Q: The target is a barstar (barnase inhibitor) domain-containing protein from Massilia.

Target sequence: MSTAAWIYDASIVIRNARQPEAFNAIRTSFEGCDSFFAERARAERDFPAFLESIGFTSQRQEGALLIDGGDIDIITNWLIRLFDTLGPFVEAGGVLEIRDEEGEQMTFCYDGNQMDIEFSE

Starting nanobody, numbered sequentially along its chain: DVQLVESGGGLVQPGGSLRLSCVASGFPLQYYRIGWVRQAPGKGLEWVSEIIFRGTPKYADSVKGRFAISRDNAKNTLYLQMNRLKPEDTAVYYCARGENWRPDIAYAGQGTQVTVSS

Folding the sequences together gives this model.
């Protein structure tokens, strides 16, 4: 079904004040979707709880949340939508490097407005 | 239900142009690896082009500079603009989607015939 994936490198920073807005954007983005992420977004109370429920780890840092790892058991197309939706909320310079059990690598890169993706060659 | 429907093929003279369309249903195009493959008479499938996420297109060397892939997310439609067509481009062209982010064919449409002949 889904391929296991690992967070190899992660440095995603979201200011605390932006967390409710970011979570609402996720709920809106997945509205009507038949996916695990949509179900978790409806079920969890806040953004950190949601992240944990889908396999990500995070730490509080001086007025912000740092997404710094995780153990993902979810297909990557939904993951791409999730992190694309977060684009406006992630501090510029953020990165998230993901590898799957087949050795494929994706890197999400943030410029402060949106996400883009680099794939391994 | 996942469905891909190709159109826009036809008969064209060498040097001519065609624009293929692929209407997708059952999934949002922008979050999948999707592209074009073709099958010339008596040959196997040949990868032609794909678009990755925000329109970072990739092309086979044989079509680079002549073909342009694009996507309209609002219409959930993928396009292939084919210019300076050669007899060697004669094939059935298929719109193809991978499973997850992997570069494999999980779904394809019925195909559209492109014939480049004098």

A: All structures and binding effects here are computed predictions, not experimental measurements.

Q: The first step is I52V/T56P, in the binder's CDR2 loop. I52 rests against target F119, while T56 has no stable contact. What happens?

A: Computed binding stays about level, so the starting design remains the template, the best design so far and the basis for the next step. V52 still reaches F119 and P56 finds no partner, which may explain the tolerance.

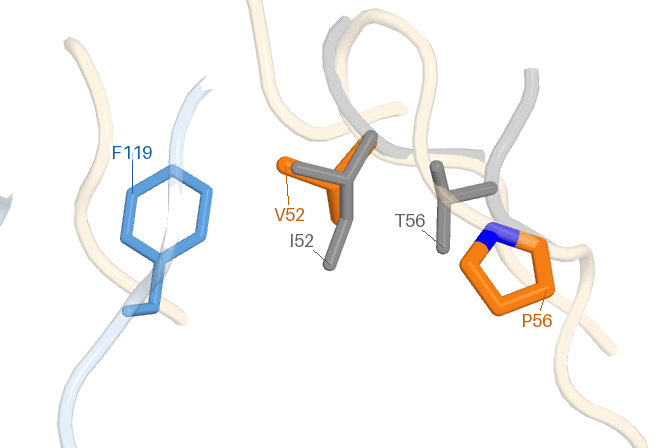
I52V/T56P beside target F119, with old side chains gray, new ones orange and target residues blue. In every panel, a dashed line is a polar contact in that particular model; a bond that most other predictions lack is treated as absent in the text.

Q: What about R54M/W101S? Binder R54 forms a salt bridge with target D84, touches Q114 and hydrogen-bonds to the M115 backbone. W101, in CDR3, lies against target D100, E104 and M106.

A: Computed binding goes down, and the pair is dropped. The variant cannot be placed reliably on the target. Losing a charge pair or a large ring could each be costly, but their effects are not separable here.

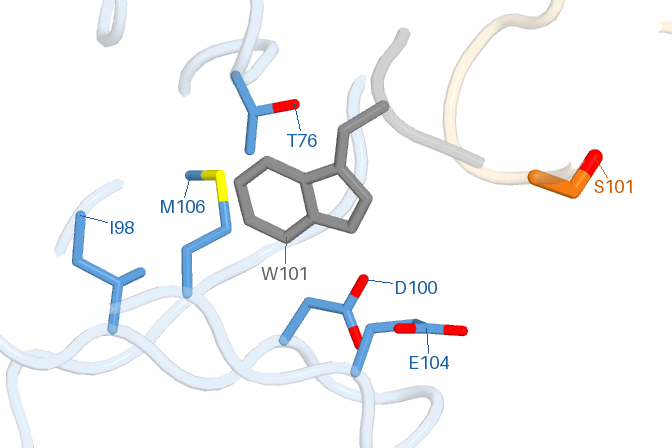
W101S laid onto the template's pose, near target D100, E104 and M106.

Q: And P28D/R102N? P28, in CDR1, grazes target R81. Binder R102 forms a salt bridge with target D100 and touches target E102.

A: This is expected to enhance affinity greatly, and it becomes the template. D28 forms a salt bridge with R81 on the target helix, and N102 hydrogen-bonds to the backbone of target M1. Binder Y32 and N100 gain hydrogen bonds to target N77 and S2, respectively, while Y31 loses its backbone bond to N77. Placing an acid opposite R81 plausibly helps, though either replacement could be responsible.

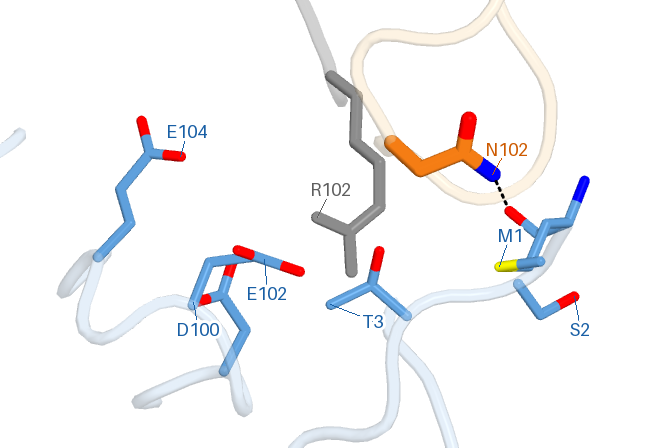
R102N near target M1, S2, D100 and E102.

Q: How does W101F/N102M fare? In this template, W101 contacts target I75, T76, I80, M106 and F119, and N102 has its bond to M1.

A: Computed binding goes down sharply. Of those partners, F101 keeps only M106 and F119, while M102 just brushes target T3 and D100. Binder N100 also loses its bond to S2. Less hydrophobic coverage and the missing hydrogen bonds may both contribute.

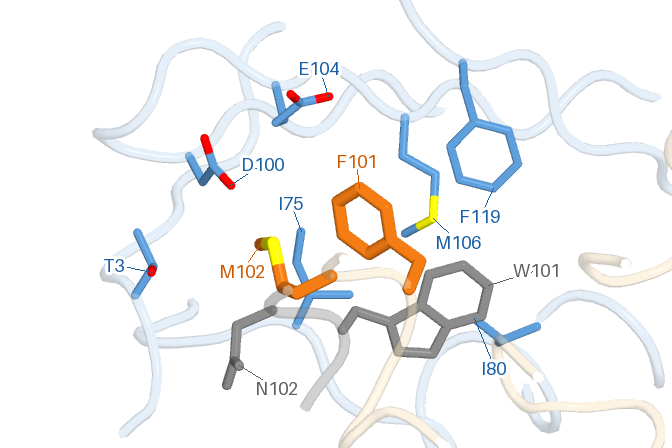
W101F/N102M with target T3, I75, I80, M106 and F119.

Q: Consider F53M/W101Q. Binder F53 sits against target I80, D84, M115, D116 and I117, and W101 covers the same largely hydrophobic patch.

A: The pair is expected to reduce affinity greatly, so the template stands. There is no dependable pose to read contacts from, but flexible chains may fill these surfaces less well than aromatic rings.

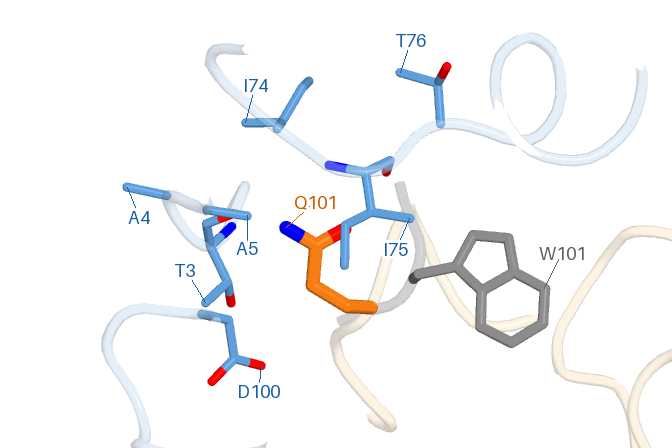
W101Q laid onto the template's pose, near target A5, I75, T76 and D100.

Q: What does G55Q/N100L do? Binder G55 skims target D116, while N100 bonds to target S2 and touches I74 and T76.

A: Computed binding goes up, and both replacements enter the template. L100 meets target I80, and Q55 lightly touches I117 and F119. Binder E99 gains a hydrogen bond to target N77, although F53 leaves I80 and N102 loses M1. Leucine against isoleucine is a plausible hydrophobic gain, but this step does not isolate it.

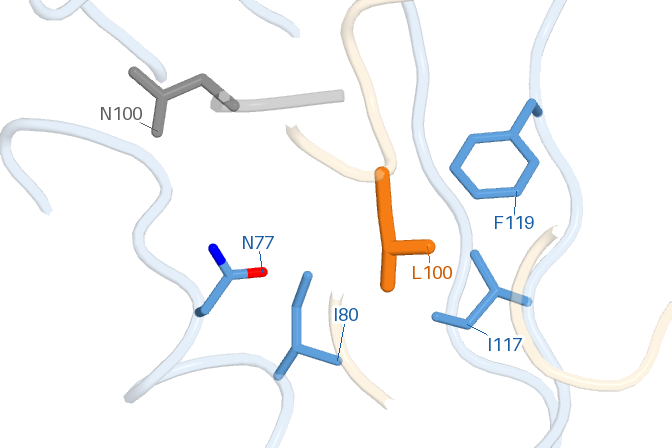
N100L with the old binder laid onto the new pose, near target N77, I80, I117 and F119.

Q: What about F53Y/W101V? F53 now touches target D84, M115, D116 and I117, and W101 touches target I75, T76, N77, I80 and M106.

A: This is expected to reduce affinity, and neither is kept. Y53 adds hydrogen bonds to D84 and the M115 backbone, but V101 retains only I75 and M106. Other hydrogen bonds come and go. The smaller side chain at 101 is a possible cause.

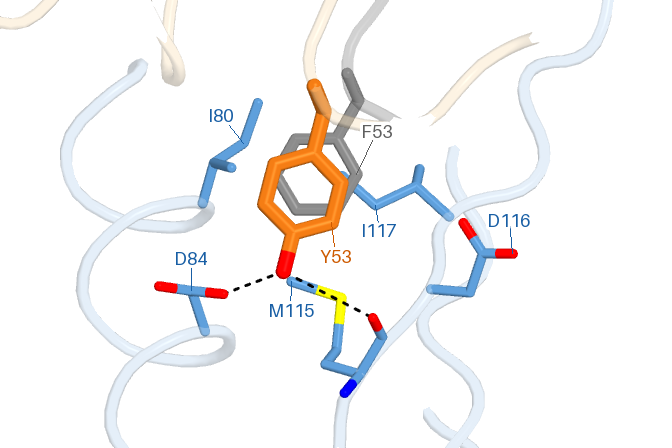
F53Y among target I80, D84, M115, D116 and I117.

Q: And L100F/N102R? Binder L100 leans on target I80, while N102 now lacks a regular partner.

A: Computed binding goes down, leaving the template as it is. F100 spreads over target I80, M106, I117 and F119, R102 makes no lasting contact, and binder Y32 loses its bond to N77. Given the broader packing, the contacts do not readily explain the decline.

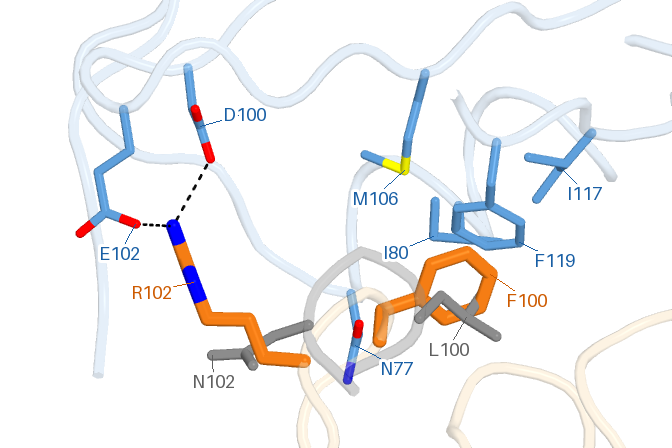
L100F/N102R with target I80, D100, M106, I117 and F119.

Q: What happens with W101V alone, replacing the ring that spans target I75, T76, N77, I80 and M106?

A: It too is expected to reduce affinity, so tryptophan stays. Valine again reaches only I75 and M106. Hydrophobic character alone seems insufficient, and the position probably needs the breadth of the indole ring.

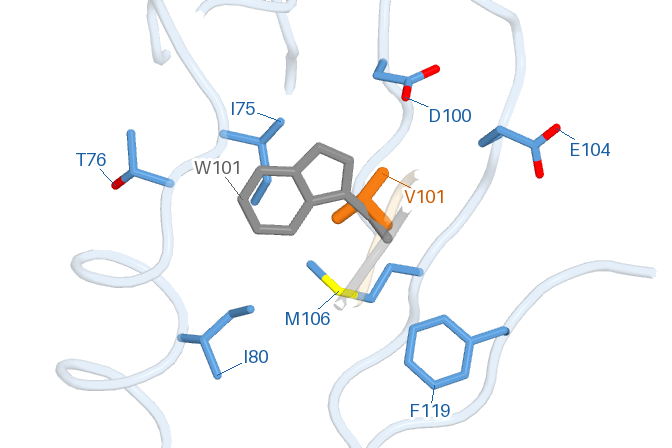
W101V near target I75, T76, I80 and M106.

Q: How about I52T/R54H? I52 contacts target F119, and R54 still engages target D84, Q114 and the M115 backbone.

A: Computed binding goes down a long way, and the pair is discarded. T52 loses F119. H54 keeps the backbone bond and touches target D116, but the salt bridge is gone, as is binder E99's bond to N77. Histidine, shorter and mostly neutral, is probably a poor partner for D84, though threonine may share the blame.

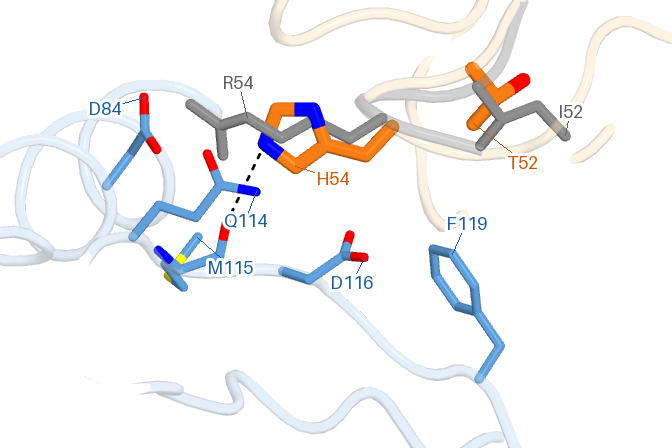
I52T/R54H with target D84, Q114, M115, D116 and F119.

Q: And R54S by itself, at the arginine that pairs with target D84?

A: That is expected to reduce affinity substantially, so arginine stays. S54 hydrogen-bonds to target D116 but gives up D84, Q114 and M115, and binder E99 again loses N77. A new bond from binder Q55 to the target I117 backbone apparently cannot make up for arginine's reach and charge.

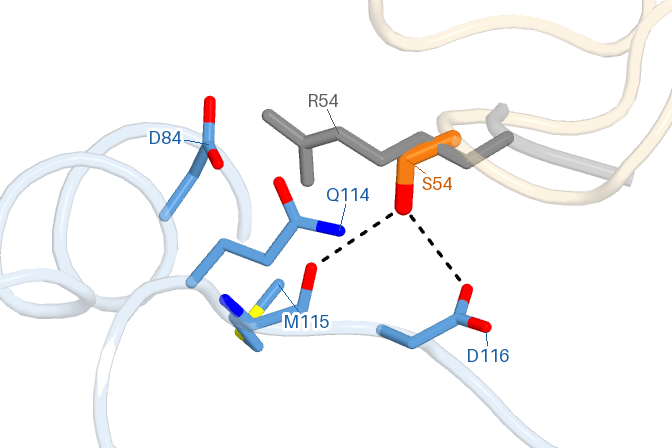
R54S near target D84, Q114, M115 and D116.

Q: What comes of D28Y/W101N? D28 has the salt bridge to target R81, and W101 lies across target I75, T76, N77, I80 and M106.

A: Computed binding goes down steeply, and the template holds. Y28 rests on R81 without pairing charges, and N101 touches only M106. Both losses could matter.

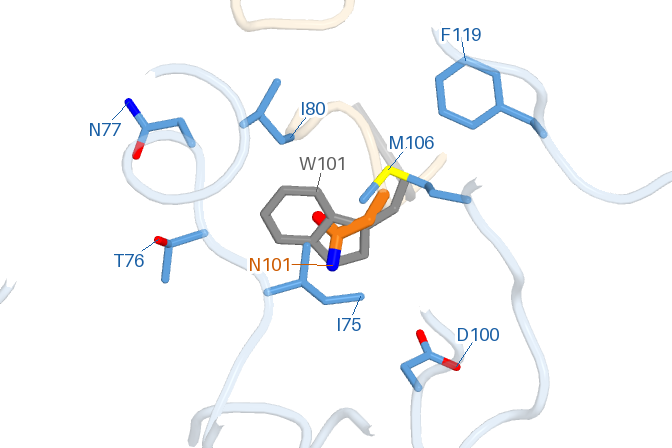
W101N near target I75, T76, N77, I80 and M106.

Q: What about I52F, where the binder's isoleucine touches only target F119?

A: Computed binding goes up, and F52 joins the template. Its ring contacts target I80 on the helix and I117 and F119 on the strand, probably filling the hydrophobic space between them more fully. Nearby, binder F53 regains I80 and L100 reaches T76, while W101 leaves I75. Target N77 now bonds to the binder's Y31 backbone instead of Y32 and E99.

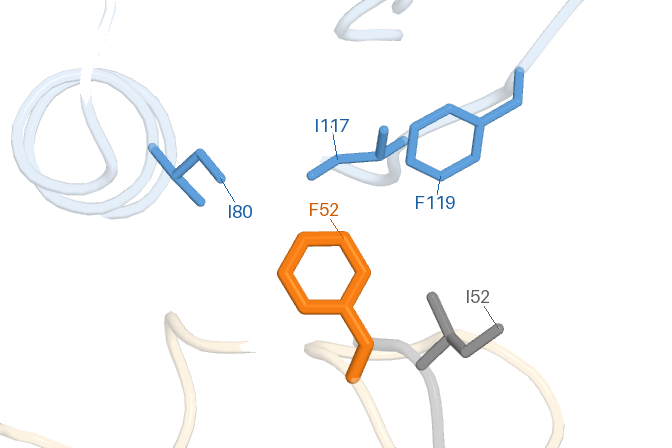
I52F with target I80, I117 and F119.

Q: How does F53Y do alone? Here F53 touches target I80, D84, M115 and I117.

A: Predicted affinity is essentially unchanged, and phenylalanine stays. Y53 keeps those contacts, adds target D116 and hydrogen-bonds to D84 and the M115 backbone. The bonds may only repay the cost of taking the hydroxyl out of water. This fits W101V being the liability in the earlier pair.

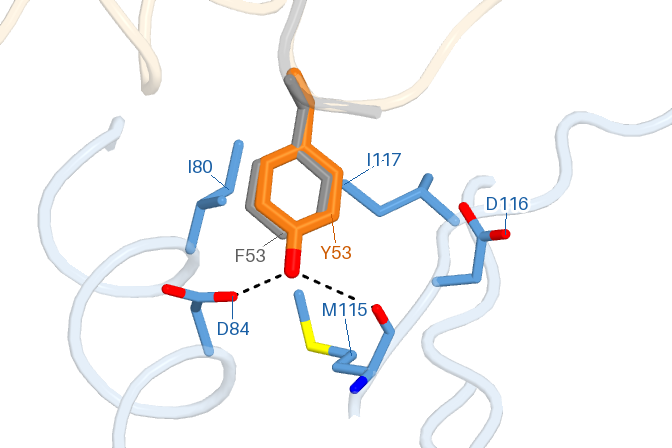
F53Y beside target I80, D84, M115, D116 and I117.

Q: And D104E? Binder D104, in CDR3, has no consistent contact with the target.

A: Computed binding holds steady, so the template does too. The glutamate also finds no partner, and keeping the same charge outside the contact surface probably alters little.

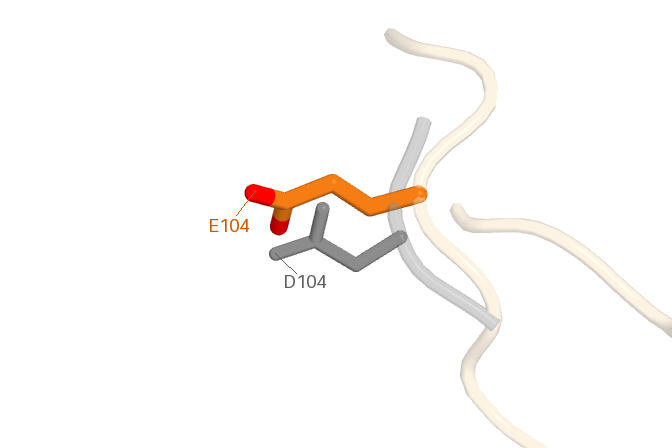
D104E, with no target residue near enough to draw.

Q: What does Y31Q do? Binder Y31 lies along target I80, R81 and D84, hydrogen-bonding to D84 and, through its backbone, to N77.

A: It is expected to reduce affinity severely and is not kept. The variant's placement is too uncertain to assign contacts. Glutamine can form hydrogen bonds, but presumably cannot replace a flat ring lying along the helix.

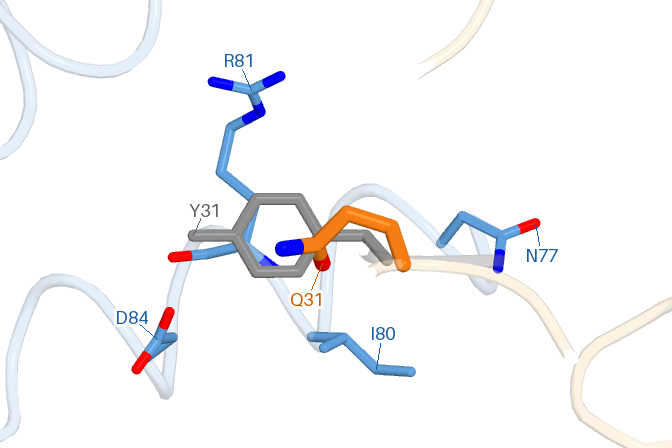
Y31Q near target N77, I80, R81 and D84.

Q: And Q55Y? Binder Q55 currently rests on target F119.

A: Computed binding goes down sharply, so glutamine stays. Y55 keeps F119 and bonds to the target I117 backbone. However, binder F52 loses I117, L100 loses T76, and W101 trades target A5 for I75. The bulky ring may unsettle the surrounding packing.

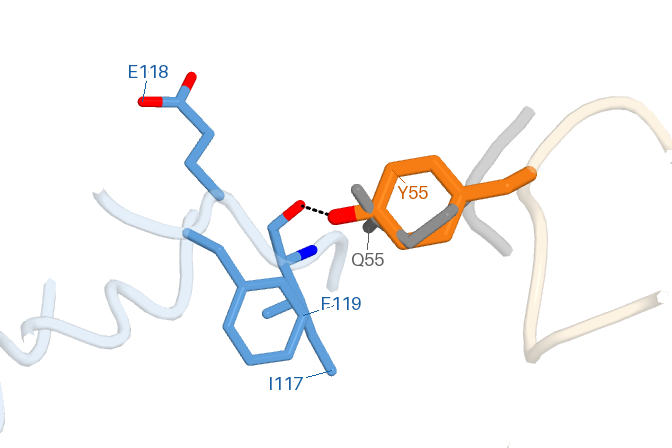
Q55Y with target I117, E118 and F119.

Q: Which design comes out best overall?

A: The template carrying P28D/I52F/G55Q/N100L/R102N. Its computed binding is far above that of the start, and its interface is predicted with confidence.

Final sequence: DVQLVESGGGLVQPGGSLRLSCVASGFDLQYYRIGWVRQAPGKGLEWVSEIFFRQTPKYADSVKGRFAISRDNAKNTLYLQMNRLKPEDTAVYYCARGELWNPDIAYAGQGTQVTVSS

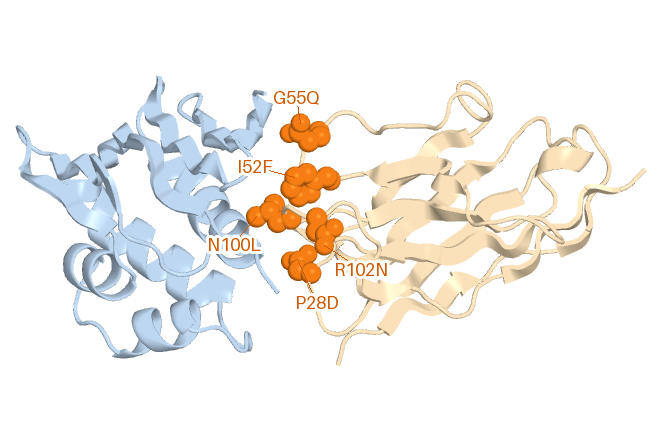
The final complex, with the target pale blue, the binder pale orange and side chains that differ from the start as orange spheres.

Q: What does this target want from a binder?

A: The predictions favor hydrophobic coverage of target I80, M106, I117 and F119, flanked by charge pairs on the helix. Single replacements support a tyrosine at binder position 31 along that helix, a phenylalanine at 52 between helix and strand, an arginine at 54 reaching target D84, and a broad tryptophan at 101. That tryptophan ends up against target T3, A5, I98, D100, E104 and M106. Binder position 53 accepts phenylalanine or tyrosine.

The favored binder also has D28 opposite target R81, L100 against I80, Q55 beside F119, and N102, though these arrive in pairs and their separate contributions are uncertain. The predictions argue against shrinking W101, swapping Y31 or R54 for smaller polar residues, or placing tyrosine at 55. Extra contacts and hydrogen bonds do not by themselves raise computed binding, especially when existing packing is lost.